Antibody Fv variants against a Flavobacterium prophage protein

The starting design was an antibody Fv modeled against a Flavobacterium prophage protein, or possibly one domain of it. It sat across a helix and neighboring strands of the target. Every structure here was computed, and every binding effect is a prediction from those models, not a measurement.

Target sequence: MSTSKINKFLCSFFGHKMITTRNVTNHFKEYQCSCCGLELTNDLKGHKTFLTPELKEINEILISLHHKRHFSV

Starting design: VH: EVQLQQSGTVLARPGASVKMSCEASGYDDDYKGIHWVKQRPGQGLEWIGAIIPRLGIKSYIQKFKGKAKLTAVTSTTSVYMELSSLTNEDSAVYYCTLQTEDVTFAYWGQGTLVTVSA VL: EIVLTQSPVTLSVTPGDSVSLSCRASRDIGIWLHWFQQTSHESPRLLIKYASQLISGIPSRFSGSGSGTDFTLSINSVETEDFGMYFCQQNKNDLKTFGGGTKLEIK

Folding the sequences together gives this model.
């Protein structure tokens, strides 16, 4: 039995403890449950949603553009 | 195939107690939560509480603390709910539903009808 | 305890109409909101999990949206089998709760 599997079960019962793991832009962030590792991000309306591979790729692009704006030269 | 089988209809008098069962089959994981839901005729759903048999964890919403008691046998396949000090307000259908690793109530028992009358 | 308020209480429509059902939470529940359908004398049926994820086998005319405190279930072009009760349910923490329900009935 995987420790991740039992932690997911317990988080589902007791609630996930979501912490911000990365600021993508001022309005878009990434989050992770400190207990089970569940990952979330923001959708286009600013609502939380699951961090899919597609959204992770989009977030990498946004970070690059956001970084470029703040550290240009 | 996951199935939850509940015990049959109960006719009871005010002040008595009733004990009903829920047996989960077709689900292989050792960790499962059995949740209980009340529905009075023509009314909505009320979550009562839950038990995780393998971990000995129980949770009840405040309204049902002291009214409902959840227990399980040594296996994780059968759980019980006892309702005490019955009144007419306890007349309802009681459902069990299964919590898996992905806590969504995808699997439900057929319900147990409890009728309390003098 | 988290209170879920559903509106409208009753919604009367003709098959083919498109509708939206509202569920509002008394506090931020993130995406931990699920939608159920219940027809007469049957156990509830899960339609949508985590606010927006359609359950396998549920027709694509059902969709869900929202996060935080405001959630919507949408049915595009209601079919005759869709009439019945709809409930939202939250599992943000160990104390789960259901909304009061919306009855979808034929006009």
């Amino acid at each position: 039995m995987s420790t991740s599997k039992i932690n997911k079960f317990l988080c589902s019962f007791f609630g996930h403890k979501m912490i911000t793991t990365r600021n993508v832009t001022n309005h878009f962030k990434e989050y992770q449950c400190s207990c089970c590792g569940l990952e979330l991000t923001n959708d286009l309306k600013g609502h939380k949603t699951f961090l899919t591979p597609e959204l992770k790729e989009i977030n990498e692009i946004l970070i690059s553009l956001h970084h470029k704006r703040h550290f240009s030269v | 195939e996951v199935q939850l089988q509940q015990s049959g209809t109960v006719l009871a008098r005010p002040g008595a107690s009733v004990k009903m069962s829920c047996e989960a089959s077709g689900y292989d994981d050792d960790y499962k939560g059995i949740h209980w839901v009340k529905q009075r005729p023509g009314q909505g759903l009320e979550w009562i509480g839950a038990i995780i048999p393998r971990l000995g964890i129980k949770s009840y919403i405040q309204k049902f603390k002291g009214k409902a008691k959840l227990t399980a046998v040594t296996s994780t396949t059968s759980v019980y709910m006892e309702l005490s000090s019955l009144t007419n307000e306890d007349s309802a259908v009681y459902y069990c539903t299964l919590q898996t690793e992905d806590v969504t109530f995808a699997y439900w028992g057929q319900g147990t009808l409890v009728t309390v009358s003098a | 305890e988290i209170v879920l308020t559903q509106s409208p209480v009753t919604l009367s429509v003709t098959p083919g109409d498109s509708v939206s059902l509202s569920c509002r939470a008394s506090r931020d529940i993130g995406i931990w909101l699920h939608w159920f359908q219940q027809t007469s004398h049957e156990s509830p049926r899960l339609l949508i999990k985590y606010a927006s994820q359609l359950i396998s086998g549920i027709p694509s005319r059902f969709s869900g949206s929202g996060s935080g405190t405001d959630f919507t279930l949408s049915i595009n072009s209601v079919e005759t089998e869709d009439f019945g009760m709809y409930f939202c349910q939250q599992n943000k923490n160990d104390l789960k709760t259901f909304g009061g329900g919306t009855k979808l009935e034929i006009k």

Numbering runs sequentially along each chain. Binder residues carry HC (heavy chain) or LC (light chain), and all others are the target's.

The heavy chain covered the helix. HC Y31 lay against target M1, I6 and F9, and HC D29 formed a salt bridge with K5. Target F13 was surrounded by HC H35, A50, I52, I57, S59 and Q99, while LC D94 and LC K96 hydrogen-bonded to its backbone. Farther along, LC W32 met target H16 and L38, and LC I31 met K48 and F50. Each variant was built on the baseline, the best design up to that point, which at first was the starting design.

The first variant, HC D29G, Y31F, I52P and S59G, came out far behind in the prediction. It could not be placed reliably, so its contacts are unknown. Losing the acid that paired with target K5 may have mattered, and proline could have distorted CDR-H2 beside F9 and F13.

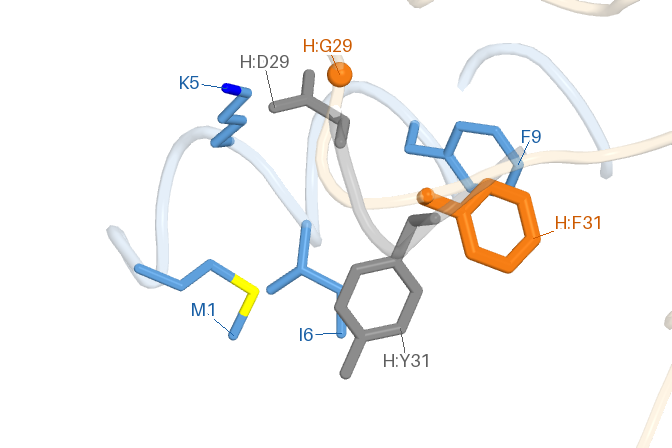
HC Y31F and D29G, overlaid on the baseline pose near target M1, K5, I6 and F9, with old side chains gray, new ones orange and the target blue. The close-ups each come from a single predicted structure, whose polar contacts are dashed; some don't hold up in repeat predictions, and the text doesn't count them.

HC Y31S, I52W and I57M with LC N93D were strongly disfavored by the calculation, and no dependable binding mode emerged. Serine would leave much of the helix uncovered in CDR-H1, while tryptophan may have been too large for the space against target F9 and F13.

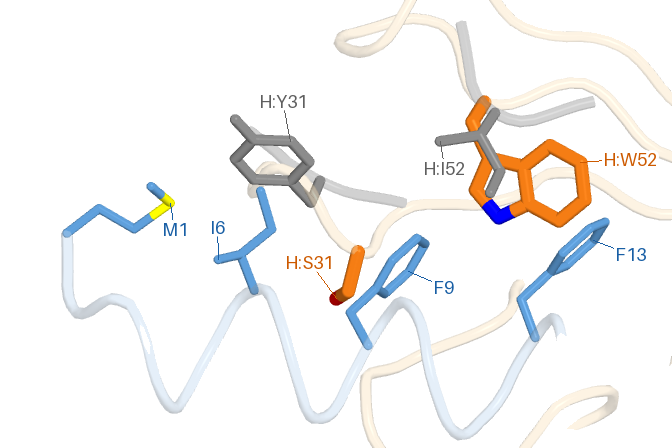
HC I52W and Y31S, overlaid on the baseline pose near target M1, I6, F9 and F13.

With HC K32P, HC L55I and LC I31E, computed binding went down sharply. The pose was uncertain. Both heavy-chain positions had only grazed the helix, though proline might have bent CDR-H1. The light-chain swap put a charge where isoleucine had lain against target K48 and the nonpolar ring of F50.

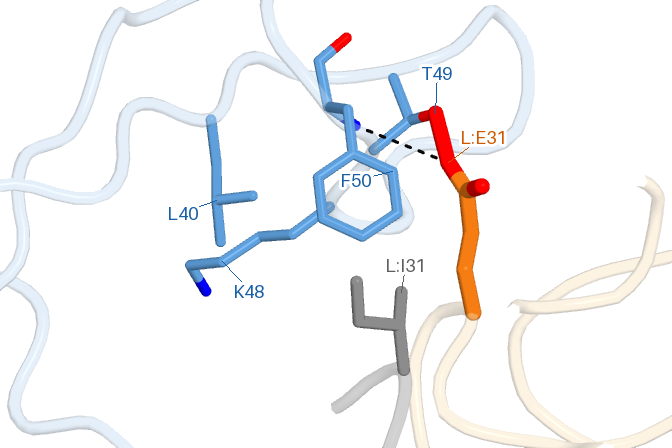
LC I31E with target L40, K48, T49 and F50.

LC W32Y, N91L and K96R were predicted to bind far more weakly. LC Y32 still met target H16 and L38, LC R96 bonded to the backbone of both S12 and F13, and LC L91 lost a faint contact with S12. HC I57 left F13, and HC E101 and V103 let go of S12, but new contacts formed too. These changes did not clearly explain so large a drop.

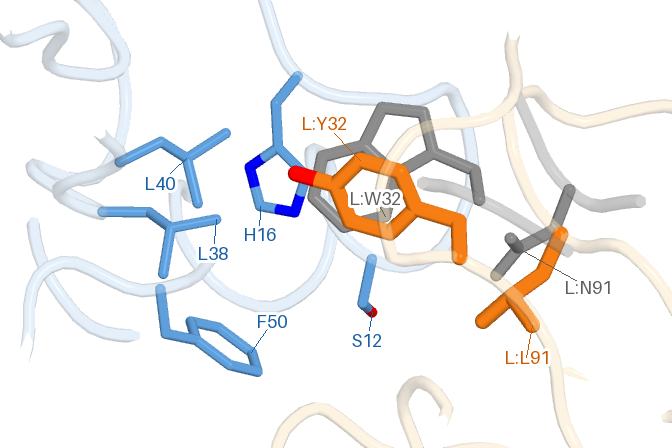
LC W32Y and N91L with target S12, H16, L38, L40 and F50.

The variant with HC Y31E, I52G and L55M plus LC I31E fell far behind in the prediction. Its placement was unreliable. Acids in place of HC Y31 and LC I31, and no side chain at HC 52, probably left the target's hydrophobic surface poorly covered.

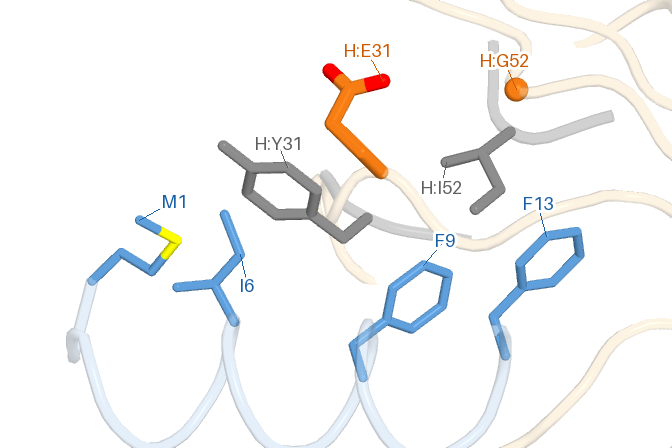
HC Y31E and I52G, overlaid on the baseline pose near target M1, I6, F9 and F13.

HC K32F, HC R54D and LC D94E came out ahead in the prediction and became the baseline. In CDR-L3, the longer glutamate stayed against target F13 and F14, and the backbone hydrogen bond moved from F13 to F14. HC F32 only brushed F9, as lysine had, and HC 54 stayed clear of the target. Both heavy-chain swaps removed positive charge, which might suit a helix bearing K5 and K8, but no swap was tested alone.

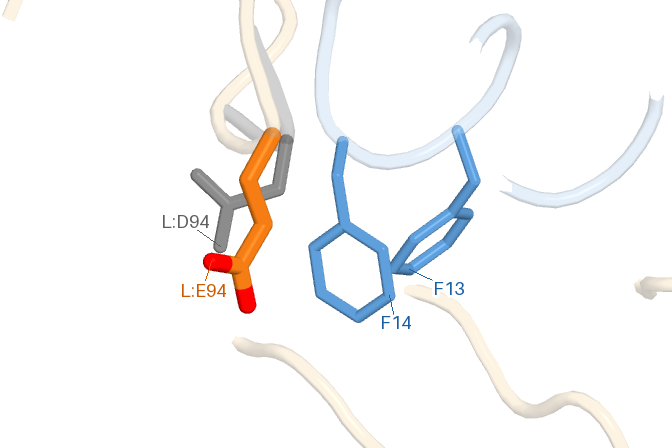
LC D94E with target F13 and F14.

HC D30L, I57L and S59W were expected to hurt binding. HC W59 reached both target F13 and F14, but HC L57 kept just a trace of isoleucine's contact with that pair. HC 30 lost its light touch on K5, and LC E94 its backbone bond to F14. The bulky ring may have crowded its neighbors.

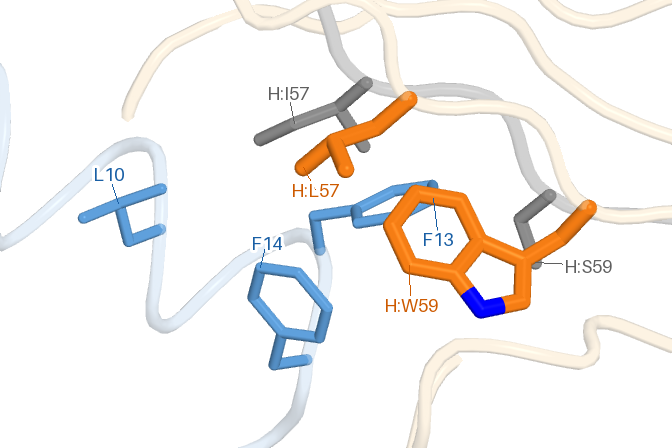
HC S59W and I57L with target L10, F13 and F14.

Computed binding was about level after HC G33A and Q99E with LC E94S and K96R, so the baseline stayed. The added methyl of HC A33 met target F9 and F13. HC E99 and LC R96 hydrogen-bonded around S12 and F13, and HC D102 gained a salt bridge with K8. However, LC S94 and HC I57 both lost F13, so gains and losses may have canceled. Arginine at LC 96 was evidently tolerable in this setting.

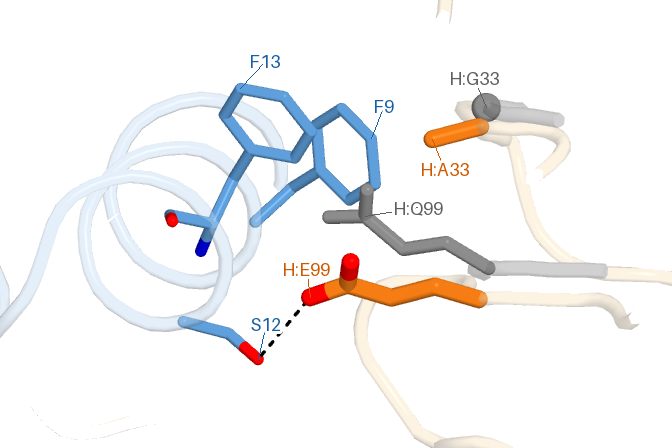
HC Q99E and G33A with target F9, S12 and F13.

The calculation heavily disfavored HC I52Y with LC I31Y and W32S, and gave no trustworthy pose. Rings replaced compact isoleucines at both the helix and the strands, possibly causing crowding. Serine also removed the broad indole that had covered target H16 and L38.

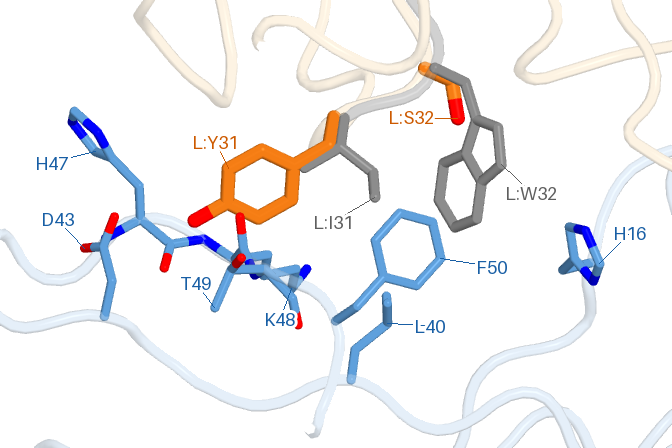
LC I31Y and W32S, overlaid on the baseline pose near target H16, L40, K48 and F50.

HC H35A, A50V, S59R and T100I were predicted to bind more weakly. HC V50 and R59 still met target F13, and HC I100 only skimmed the helix. Alanine at HC 35 no longer reached F13, and HC Q99 lost F9, although HC L55 picked it up. Removing one wall of the F13 pocket is a plausible cause.

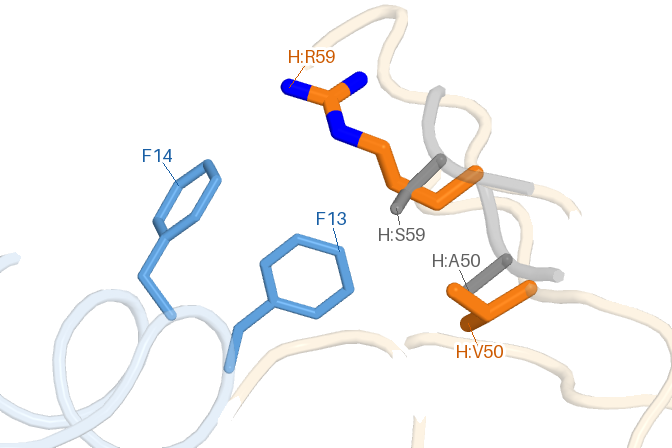
HC S59R and A50V with target F13 and F14.

Computed binding dropped steeply for HC G33N, I52T, L55K and E101S, whose position on the target was unresolved. More polar side chains now occupied positions that had faced the hydrophobic side of the helix. Serine also took away the CDR-H3 acid that had lain along target K8.

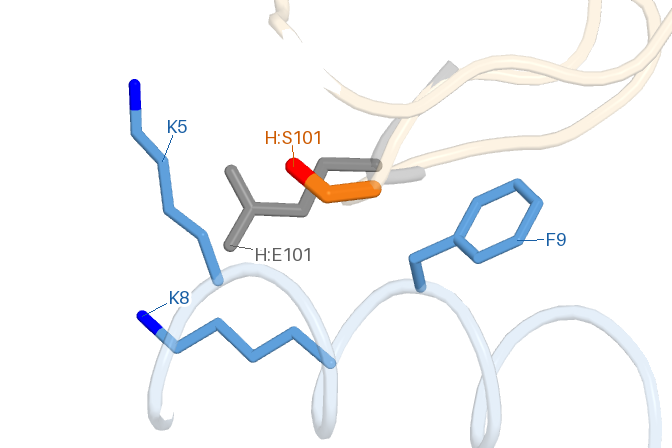
HC E101S with target K5, K8 and F9.

HC S59A and Q99M with LC N93M and K96Y were expected to hurt binding badly. No reliable complex was obtained. LC K96 had donated a hydrogen bond to the target F13 backbone, and a rigid tyrosine may have been unable to do the same. Methionine also removed a polar group from HC 99, beside F9 and F13.

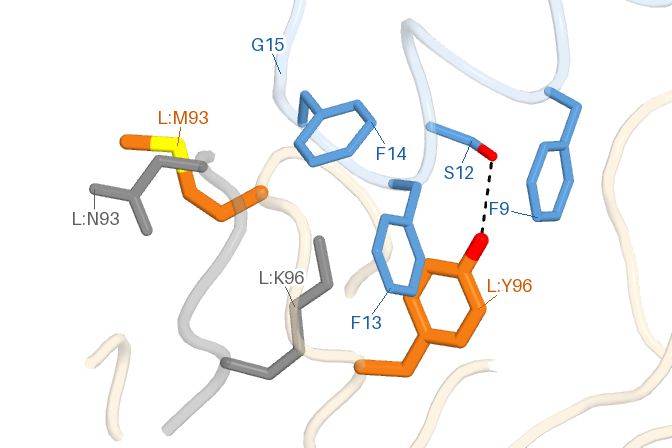
LC N93M and K96Y with target F9, S12, F13, F14 and G15.

LC G30D, L54S, N91G and K92H were favored by the calculation and were carried forward as the baseline. In CDR-L1, aspartate formed a salt bridge with target K48 where glycine had made no lasting contact. This was the most direct explanation, though it was not isolated. LC S54 stayed off the target, and LC G91 and H92 made only glancing contacts. Across the interface, HC Y31 gained K5, HC E101 gained F9, and HC Q99 traded F9 for a bond to the S12 backbone. HC S59 and V103 lost their contacts.

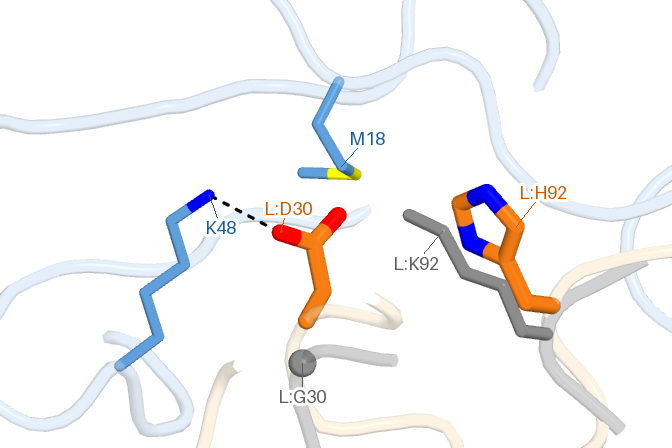
LC K92H and G30D with target M18 and K48.

Swapping in HC L55M and E101R with LC I31V and E94K put the design far behind in the prediction, without a credible pose. Two acids had become bases, and HC R101 may have been repelled by target K8. Valine would also offer less surface to L40, K48 and F50.

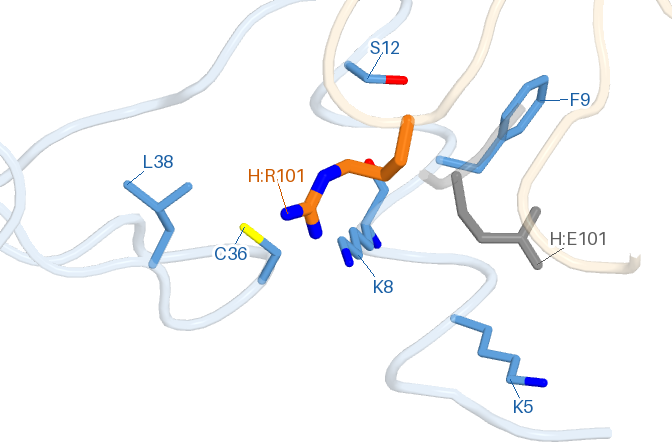
HC E101R, overlaid on the baseline pose near target K5, K8, F9 and S12.

HC Q99K with LC Y50H and E94D left computed binding essentially unchanged and was not kept. HC K99 retained a hydrogen bond to target S12 but lost the backbone bond and the F13 contact. LC H50 met target F50 as tyrosine had, and LC D94 bonded to the F13 backbone, perhaps compensating.

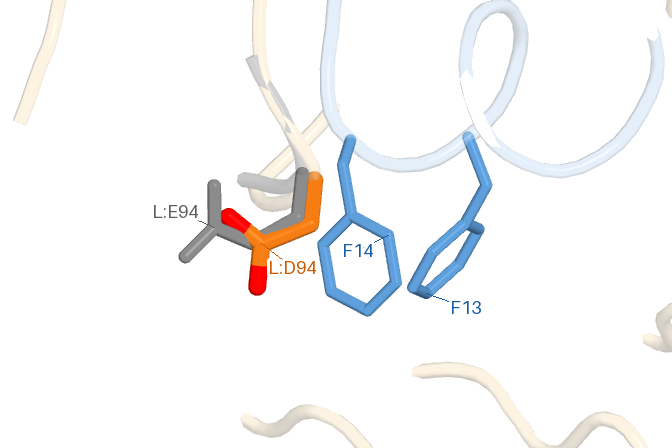
LC E94D with target F13 and F14.

The calculation neither favored nor disfavored HC F32Y, D102E and T104P, and the baseline stood. HC Y32 still just grazed target F9, and HC 104 remained away from the target. HC E102 lost aspartate's salt bridge with K8, and HC Y31 lost K5, suggesting that neither contact was essential.

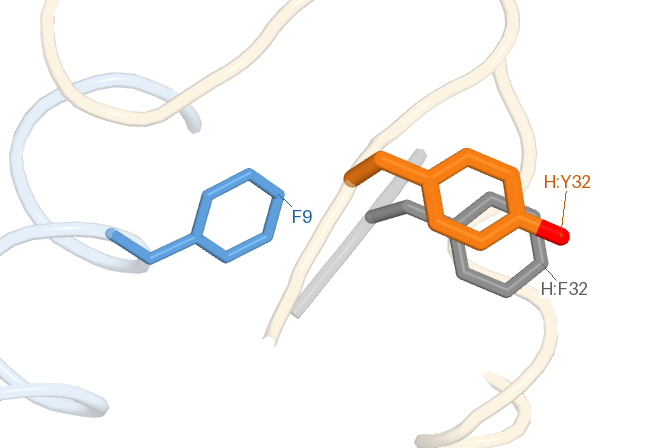
HC F32Y with target F9.

HC G33E and E101L with LC Y50S and E94R were predicted to bind much more weakly. The model could not settle on a placement. Glutamate at HC 33 may have been too large and charged beside target F9. The variant also gave up the acid near K8 and the ring against target F50, and put a base next to F13 and F14.

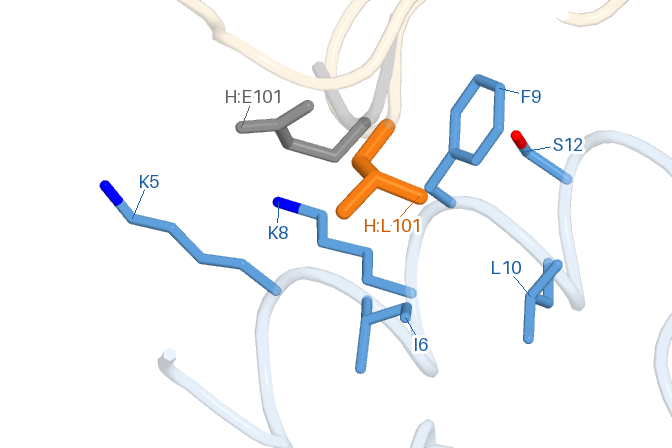
HC E101L, overlaid on the baseline pose near target K5, K8, F9 and S12.

The best design overall carried HC K32F, R54D and LC D94E together with LC G30D, L54S, N91G and K92H. It came out far ahead of the start in the prediction, with moderate confidence in its modeled interface.

Final design: VH: EVQLQQSGTVLARPGASVKMSCEASGYDDDYFGIHWVKQRPGQGLEWIGAIIPDLGIKSYIQKFKGKAKLTAVTSTTSVYMELSSLTNEDSAVYYCTLQTEDVTFAYWGQGTLVTVSA VL: EIVLTQSPVTLSVTPGDSVSLSCRASRDIDIWLHWFQQTSHESPRLLIKYASQSISGIPSRFSGSGSGTDFTLSINSVETEDFGMYFCQQGHNELKTFGGGTKLEIK

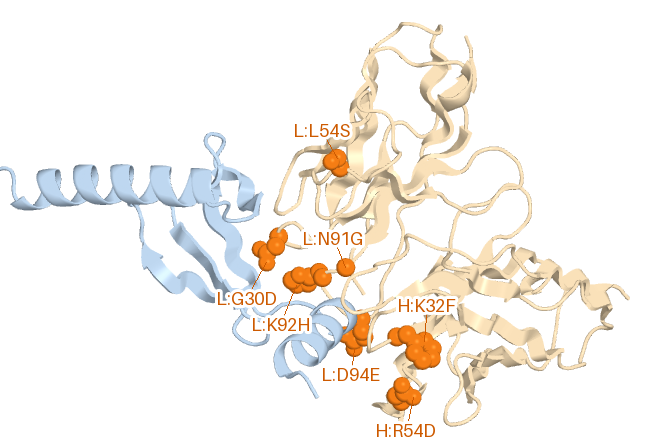
The whole final complex, with the target pale blue, the binder pale orange and side chains that differ from the start as orange spheres.

Because swaps always came in groups, the preferences at single positions are inferences. The predictions favored a snug, largely nonpolar cover for target F9, F13 and F14, built from tyrosine at HC 31, histidine at HC 35, alanine at HC 50 and isoleucines at HC 52 and 57. They also favored hydrogen bonds around S12 and F13, from a polar residue at HC 99 and lysine, or possibly arginine, at LC 96. On the strand side, LC I31, LC W32 and a ring at LC 50 covered target L38, L40 and F50.

At the rim, the predictions favored acids facing the target's lysines: LC D30 at K48, HC E101 at K8 and HC D30 at K5. Either acid served at LC 94. Every variant that replaced HC Y31, HC I52, HC E101, LC I31 or LC W32 was strongly disfavored, so those are the first to preserve. The calculations also argued against bulk at HC 59, anything larger than alanine at HC 33, and positive charge at LC 94.